The site on this HIT family hydrolase posed a mixed chemical problem. It was made mostly of loops, with hydrophobic side chains scattered among charged residues and exposed backbone, so a binder had to cover the greasy patches while leaving the polar groups with partners.

Target sequence: MSDCIFCAIAARDIHGRIVHETEHSLAFLDVNPLAPGHTLVVPKDHYARLDDLPDEISEDLFRTVDELVPRVEEAVDADATNIGLNNGPAAGQEVEHVHAHIIPRFEDDGGNPIHAVAGKRPDLSDEEMDDIESDISDL

Starting minibinder, 63 residues: SLPTLEELRKLMYDIAKPYMAMMRELRENGDYKELEETKAMFEEVLRAHLATIREYKEAEAAQ

Backbone model:
């Protein structure tokens, strides 16, 4: 917790280019942006995974993302955005503190859609799909 | 002369930038052992910075 750069930015112990703040959330520019306007939205308190977020924190976080998307797009004249987060190290989470990305996109920028982040597509049978459907629905 | 609190905050921002870029590159290349080592080093640097920030805040409050 005390060794987290996003916590330190929220506490104002490290400089950050802060663009928005709510009771539970902070938004600031990515220090190594993938595009102009690349923005991170984080809970101010330290939580490593989405399922660790209390409901109120999660609701504030995603509402903040929703409100910021049009502002980010307008500010940099983006044609679109990719919005998402890496939940866990296997997905590429770089800092173990929940952070949502808002990544501006521009016509012909050479980038990939969000669904291209995964590697090999699985070959799942209908039975395997039915089992997965049931297992998720029963939790 | 001693840096101001704001100068310290900016210095750590400047230090963090190359660490974050390196960790991203290591992850993209699948160099997970080196990624863990770099992350640990960055965390030590961050810990030292936060201790310094605390000392500066205490000194300014005493003025």
């Amino acid at each position: 917790m005390s060794d987290c750069i996003f916590c330190a930015i929220a506490a104002r112990d490290i400089h950050g280019r802060i663009v928005h703040e709510t009771e539970h959330s902070l938004a600031f520019l990515d220090v190594n942006p993938l595009a102009p306007g690349h923005t991170l939205v984080v809970p101010k308190d330290h939580y490593a995974r989405l399922d660790d977020l209390p409901d109120e924190i999660s609701e504030d976080l995603f509402r903040t993302v929703d409100e910021l998307v049009p502002r980010v797009e307008e500010a940099v004249d983006a044609d679109a955005t990719n919005i998402g987060l890496n939940n866990g190290p296997a997905a590429g989470q770089e800092v173990e503190h929940v952070h949502a990305h808002i990544i501006p996109r521009f016509e012909d920028d050479g980038g990939n859609p969000i669904h291209a982040v995964a590697g090999k597509r699985p070959d799942l049978s209908d039975e395997e799909m039915d089992d997965i459907e049931s297992d998720i629905s029963d939790l | 002369s001693l840096p101001t609190l704001e100068e310290l905050r900016k210095l750590m921002y400047d230090i963090a930038k190359p660490y974050m870029a390196m960790m991203r590159e290591l992850r993209e290349n699948g160099d997970y052992k080196e990624l863990e080592e770099t992350k640990a080093m960055f965390e030590e640097v961050l810990r030292a910075h936060l201790a310094t920030i605390r000392e500066y805040k205490e000194a300014e409050a005493a003025q």

Every structure described here, and every gain or loss, was estimated by computation rather than measured.

The binder met the target with two helices. On the first, Arg9 lay along the target loop from Arg12 to His15, with Met12 and Tyr13 beside it. On the second, Phe42 and Leu46 covered the target's Ile5, while His49 and Lys57 engaged its Asp13. Each trial modified the incumbent, the best design so far, and was judged against it.

Trial 1 changed Leu46 to Val and ranked worse. The leucine had rested against the target's Asp3, Cys4 and Ile5, whereas valine reached only Asp3, although the binder's Leu50 picked up the target's Ala8. Valine is shorter and less comfortable in a helix, and probably filled this space less well.

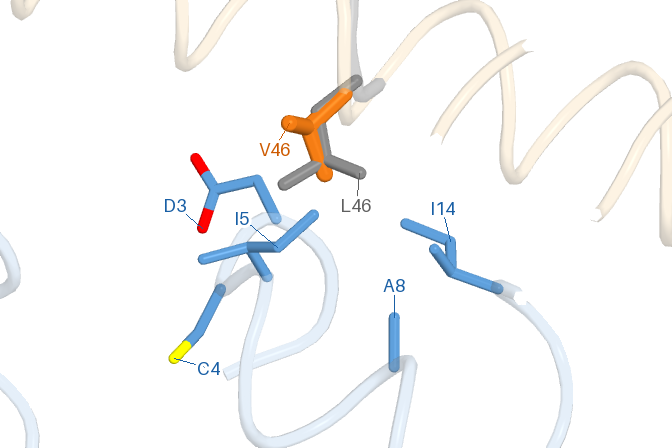
Leu46 to Val, with the old side chain in gray, the new one in orange and target residues, including Asp3, Cys4 and Ile5, in blue. The close-ups each come from a single predicted structure, whose polar contacts are dashed; the description keeps to bonds found in a majority of the models.

Trial 2, Arg9 to Tyr, was predicted to weaken binding greatly. The arginine had run along target residues 12 to 15, hydrogen bonding to the backbone of Arg12 while its own backbone paired with that of His15. The variant could not be placed reliably on the target. A rigid ring presumably could not replace a long, flexible chain tipped with hydrogen bond donors.

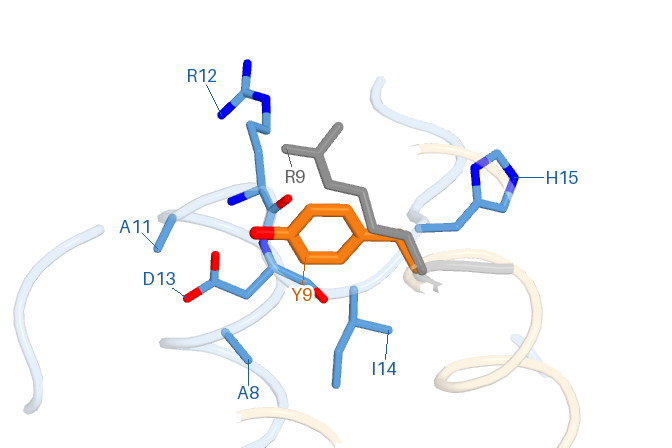
Arg9 to Tyr, laid onto the earlier design's pose, beside target residues Ala11 to His15.

Trial 3 combined Arg9 to Asp with Leu50 to Tyr and ranked far worse. Both original residues had touched the target's Asp13, and again no dependable binding mode emerged. Putting a carboxylate near that aspartate was a plausible cause, but the tyrosine's share could not be separated.

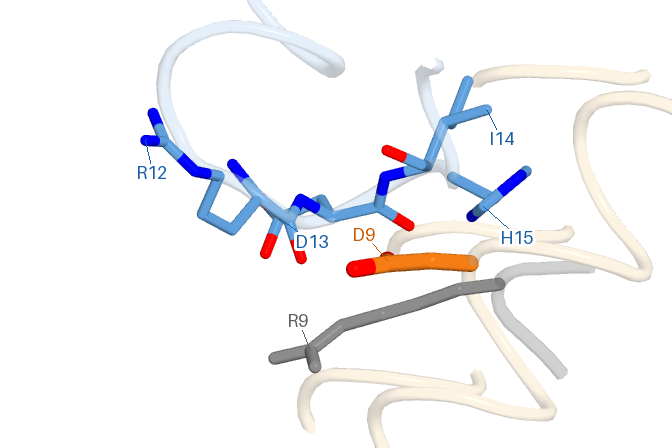
Arg9 to Asp, superimposed on the earlier design's pose, with target residues Arg12 to His15.

In trial 4, Ala21 to Thr and Lys57 to His were together predicted to be harmful. Threonine made a hydrogen bond to the target's Asn32, which alanine had only grazed, but histidine gave up the lysine's salt bridge to the target's Asp13. Histidine is shorter and mostly neutral, and the lost charge pair may have outweighed the new bond.

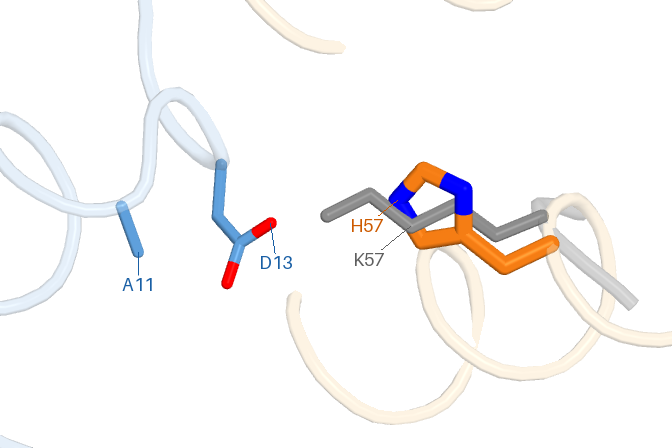
Lys57 to His, near the target's Ala11 and Asp13.

Trial 5 changed Lys10 to Tyr, Met20 to Phe and His49 to Tyr, and ranked better. Tyr10 stayed against the target's His15. Phe20 traded methionine's contact with the target's Val31 for Ile5 and Val95, and Tyr49 kept the hydrogen bond to the target's Asp13 backbone while also covering Ile14. Elsewhere, the binder's Arg24 lost its salt bridge to the target's Glu94, and Leu50 drew away from Asp13. Broader aromatic coverage of hydrophobic side chains likely paid for those losses, though no substitution could be credited alone. All three were carried forward.

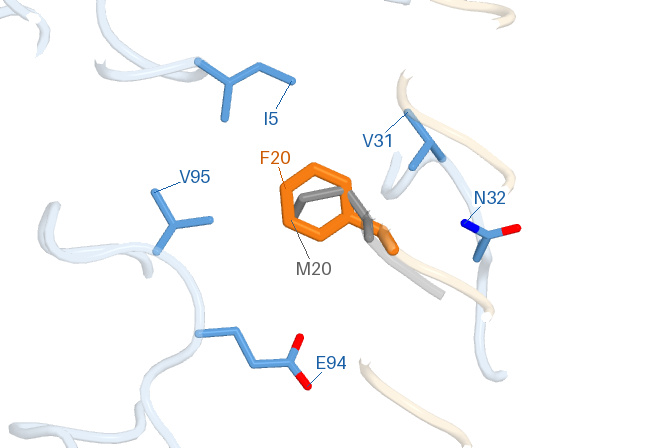
Met20 to Phe, among target residues including Ile5, Val31 and Val95.

Trial 6, Arg24 to Lys with Leu46 to Phe, was expected to give a weaker binder. In the incumbent, Arg24 formed a salt bridge with the target's Asp30, bonded to the Asn32 backbone and leaned on Leu34; lysine merely brushed Asn32. Phe46 kept leucine's partners and added the target's Ala8, but the binder's Tyr49 came off Ile14 and its Ile53 off Asp13. Either the missing guanidinium or crowding by the ring could have been responsible.

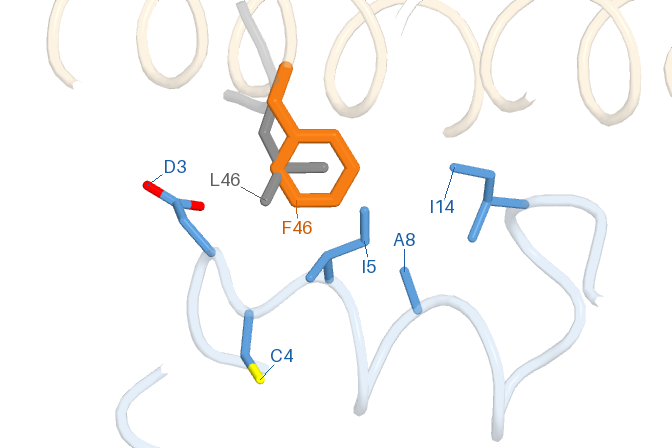
Leu46 to Phe, with the target's Asp3, Cys4, Ile5, Ala8 and Ile14.

Trial 7 changed Pro18 to Ile and was predicted to be helpful. Neither residue made a lasting contact with the target, and the binder's Arg27 lost touch with the target's Gly92, so the contacts did not explain the gain. Proline lacks the amide hydrogen that a helix uses, and replacing it may have steadied the first helix. Ile18 joined the incumbent.

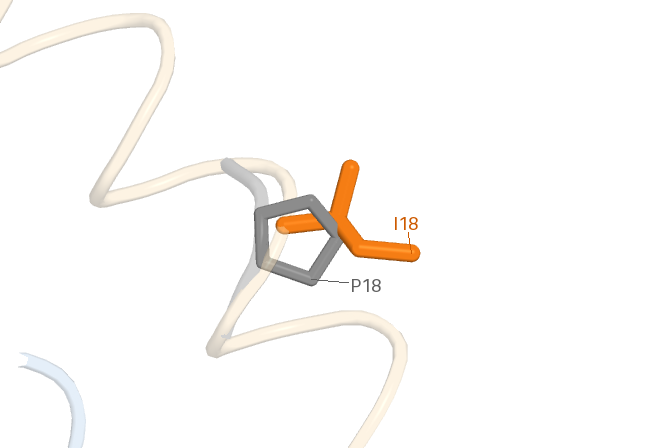
Pro18 to Ile, with no target residue close enough to be drawn.

Trial 8 brought together Tyr10 to Asn, Leu46 to His and Ile53 to Leu, and ranked far worse. No trustworthy pose was found. Tyr10 had covered the target's His15 and Leu46 its Asp3 to Ile5 stretch, while Ile53 had only skimmed Asp13. The polar replacements at 10 and 46 were therefore the likelier culprits.

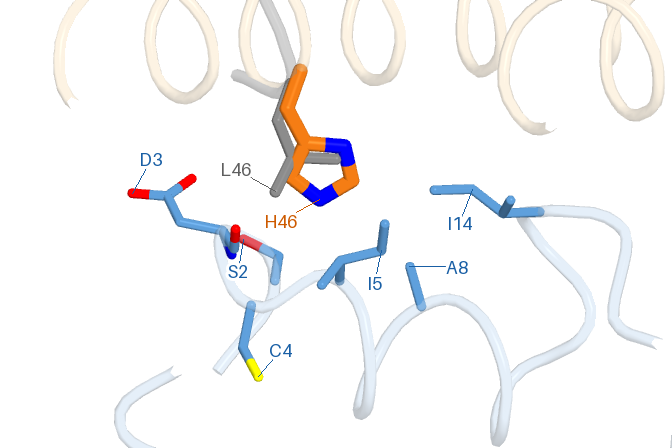
Leu46 to His, beside target residues including Asp3, Cys4 and Ile5.

In trial 9, Arg9 to Asp and Arg27 to Lys were predicted to weaken binding sharply. Asp9 still touched the target's His15 and bonded to its backbone, but it had let go of Arg12, Asp13 and Ile14. Lys27 preserved the salt bridge to the target's Glu94 and added a hydrogen bond to the Gly92 backbone. The damage thus seemed to come from position 9, consistent with the earlier replacements there.

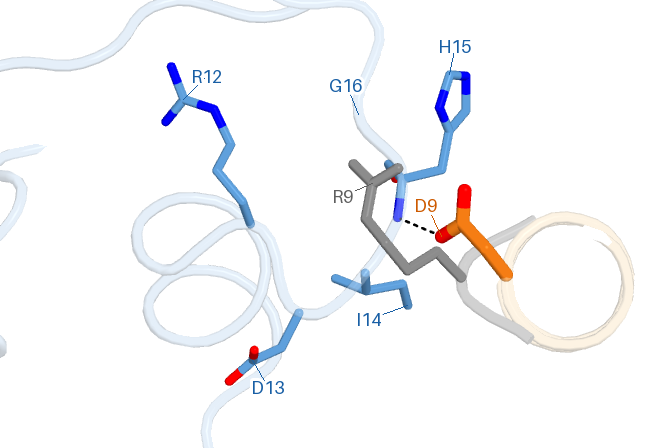
Arg9 to Asp, alongside target residues Arg12 to Gly16.

Trial 10 changed Tyr10 to Lys, Phe20 to Met and Glu43 to Gln; it ranked worse. Lys10 still met the target's His15, and Gln43 made a new hydrogen bond to the target's Asp3 backbone. Met20 touched the target's Val31 and Val95 but not Ile5, which also lost its contact with the binder's Leu46. Uncovering Ile5 was a reasonable explanation, although removing the ring at position 10 may have contributed.

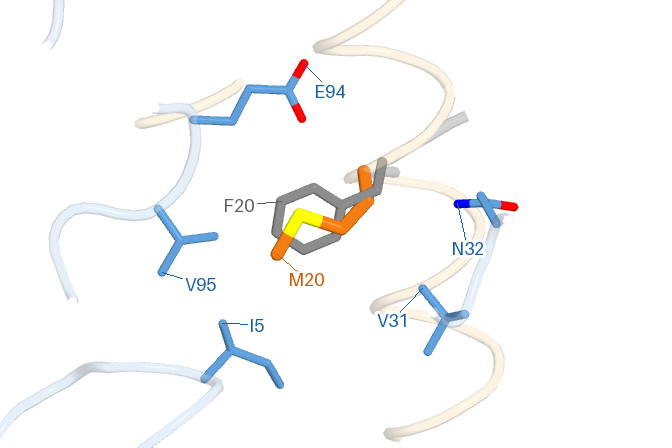
Phe20 to Met, with target residues including Ile5, Val31 and Val95.

Trial 11, Tyr49 to Arg, was predicted to be harmful. Tyrosine had bonded to the target's Asp13 backbone and lain against Ile14, whereas arginine found no stable partner. The binder's Arg9 also lost packing against the target's Arg12 and His15, and new contacts from its Leu50 and Arg54 evidently did not compensate. The position appeared to suit a ring carrying a hydrogen bond donor, which both histidine and tyrosine had offered.

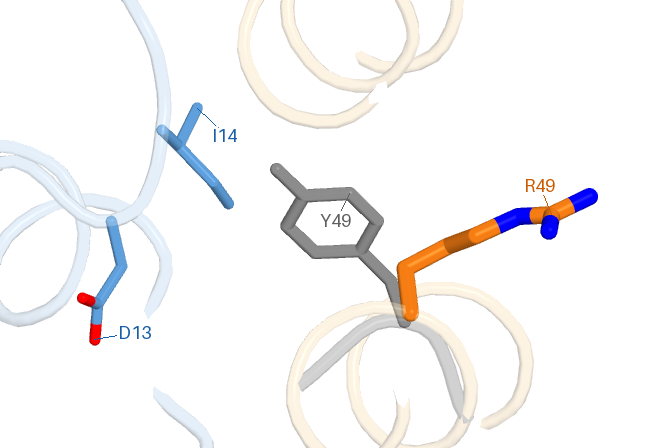
Tyr49 to Arg, near the target's Asp13 and Ile14.

With Arg9 to Met, Ala21 to His and Leu50 to Lys, trial 12 was expected to yield a much weaker binder. Its position on the target was left uncertain. Ala21 and Leu50 had made only glancing contacts, so suspicion fell mainly on position 9, where methionine offered a flexible chain but neither the charge nor the donors of arginine.

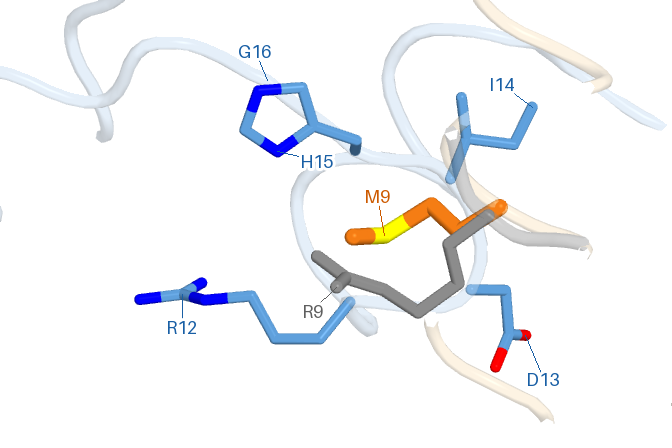
Arg9 to Met, laid onto the earlier design's pose, with target residues Arg12 to Gly16.

Trial 13 changed Met12 to Ser and Tyr13 to Thr, and ranked far worse. Met12 had covered the target's Ile14, while Tyr13 had spanned its His15 and Val31 and hydrogen bonded to its Arg17. The variant gave no convincing complex. Both replacements carried hydroxyls, but they were probably too short to reach those partners or bury that surface.

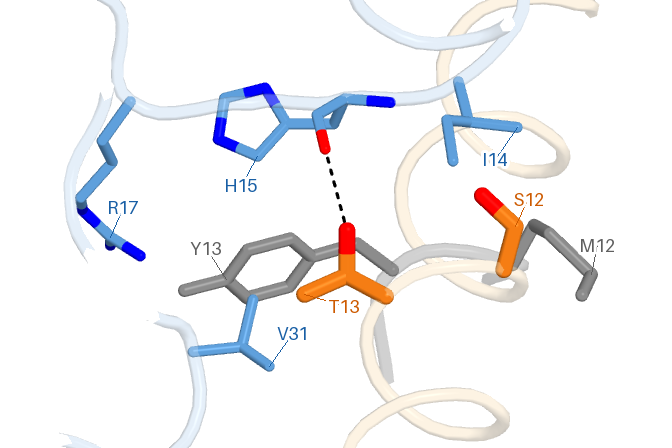
Met12 to Ser and Tyr13 to Thr, with the target's Ile14, His15, Arg17 and Val31.

In trial 14, Met12 to Phe and Ala21 to Glu were predicted to weaken binding. Phenylalanine sat on the target's Ile14 as methionine had, and glutamate, like alanine, hardly reached the target's Asn32. The only visible loss was the hydrogen bond from the binder's Arg24 to the Asn32 backbone, which did not reveal which substitution was at fault.

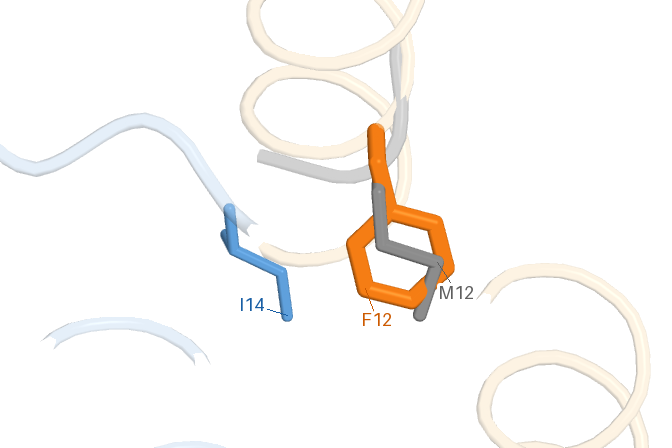
Met12 to Phe, next to the target's Ile14.

Trial 15 paired Leu5 to Lys with Glu43 to Gln and was predicted to strengthen binding. Position 5 had no persistent target contact before or after, but Gln43 bonded to the target's Asp3 backbone, which glutamate had not done. An amide can donate a hydrogen bond and brings no negative charge toward the aspartate. Still, Gln43 had also appeared in the worse-ranked trial 10, where its companions may have masked a benefit, and Lys5 might have helped indirectly. Both substitutions were kept.

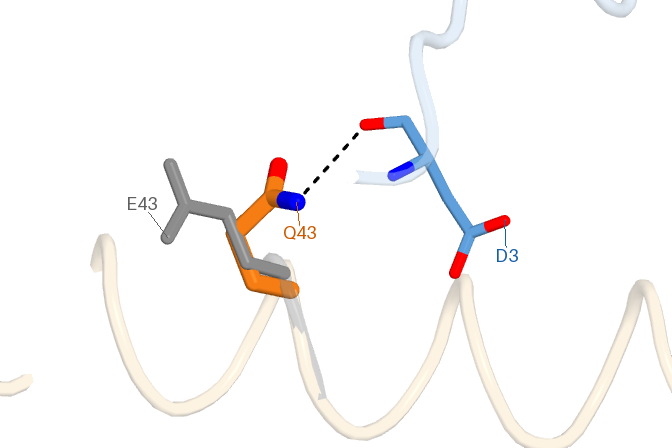
Glu43 to Gln, beside the target's Asp3.

Trial 16 changed Tyr10 to Lys and Arg47 to Lys, and ranked worse. Position 10 still lay against the target's His15 and position 47 still only grazed its Asp3, so the contacts offered no clear reason. A ring may suit the histidine better than a flexible cation does, which would fit trials 8 and 10 as well.

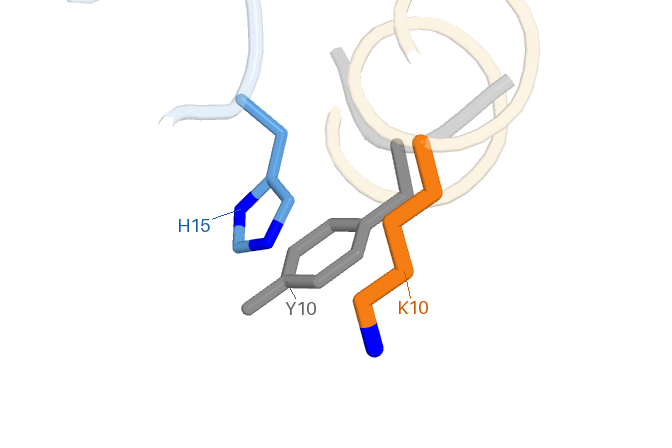
Tyr10 to Lys, beside the target's His15.

The best design overall was the one from trial 15, carrying Lys5, Tyr10, Ile18, Phe20, Gln43 and Tyr49. It ranked far better than the start, and its interface was predicted with confidence.

Final sequence: SLPTKEELRYLMYDIAKIYFAMMRELRENGDYKELEETKAMFQEVLRAYLATIREYKEAEAAQ

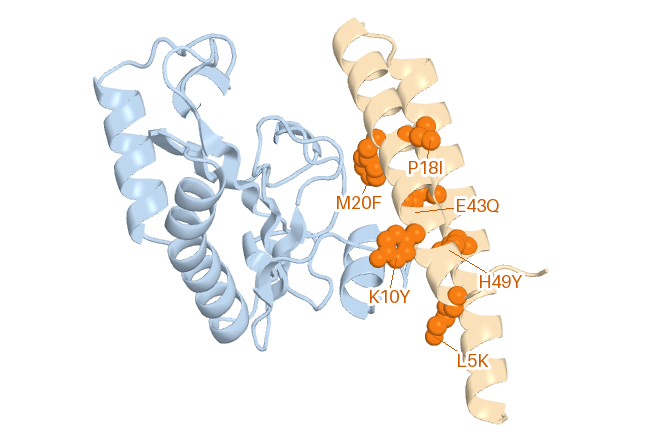
The whole final complex, with the target in pale blue, the binder in pale orange and side chains that differ from the start as orange spheres.

Above all, the predictions favored a firm hold on the target's loop from Arg12 to Arg17. That meant arginine at binder position 9 to follow the loop and bond to its backbone, Met12 and Tyr13 to cover Ile14, His15 and Val31, and a hydrogen-bonding ring such as tyrosine at 49. Near the target's Ile5, they favored leucine at 46. With less certainty, because these were never varied alone, they favored binder aromatics at 10 and 20, lysine at 57 opposite the target's Asp13, and a neutral amide at 43 beside its Asp3. They disfavored any tested replacement of Arg9, small polar residues at 12 and 13 together, a shorter side chain at 46, arginine at 49 and proline in the middle of the first helix.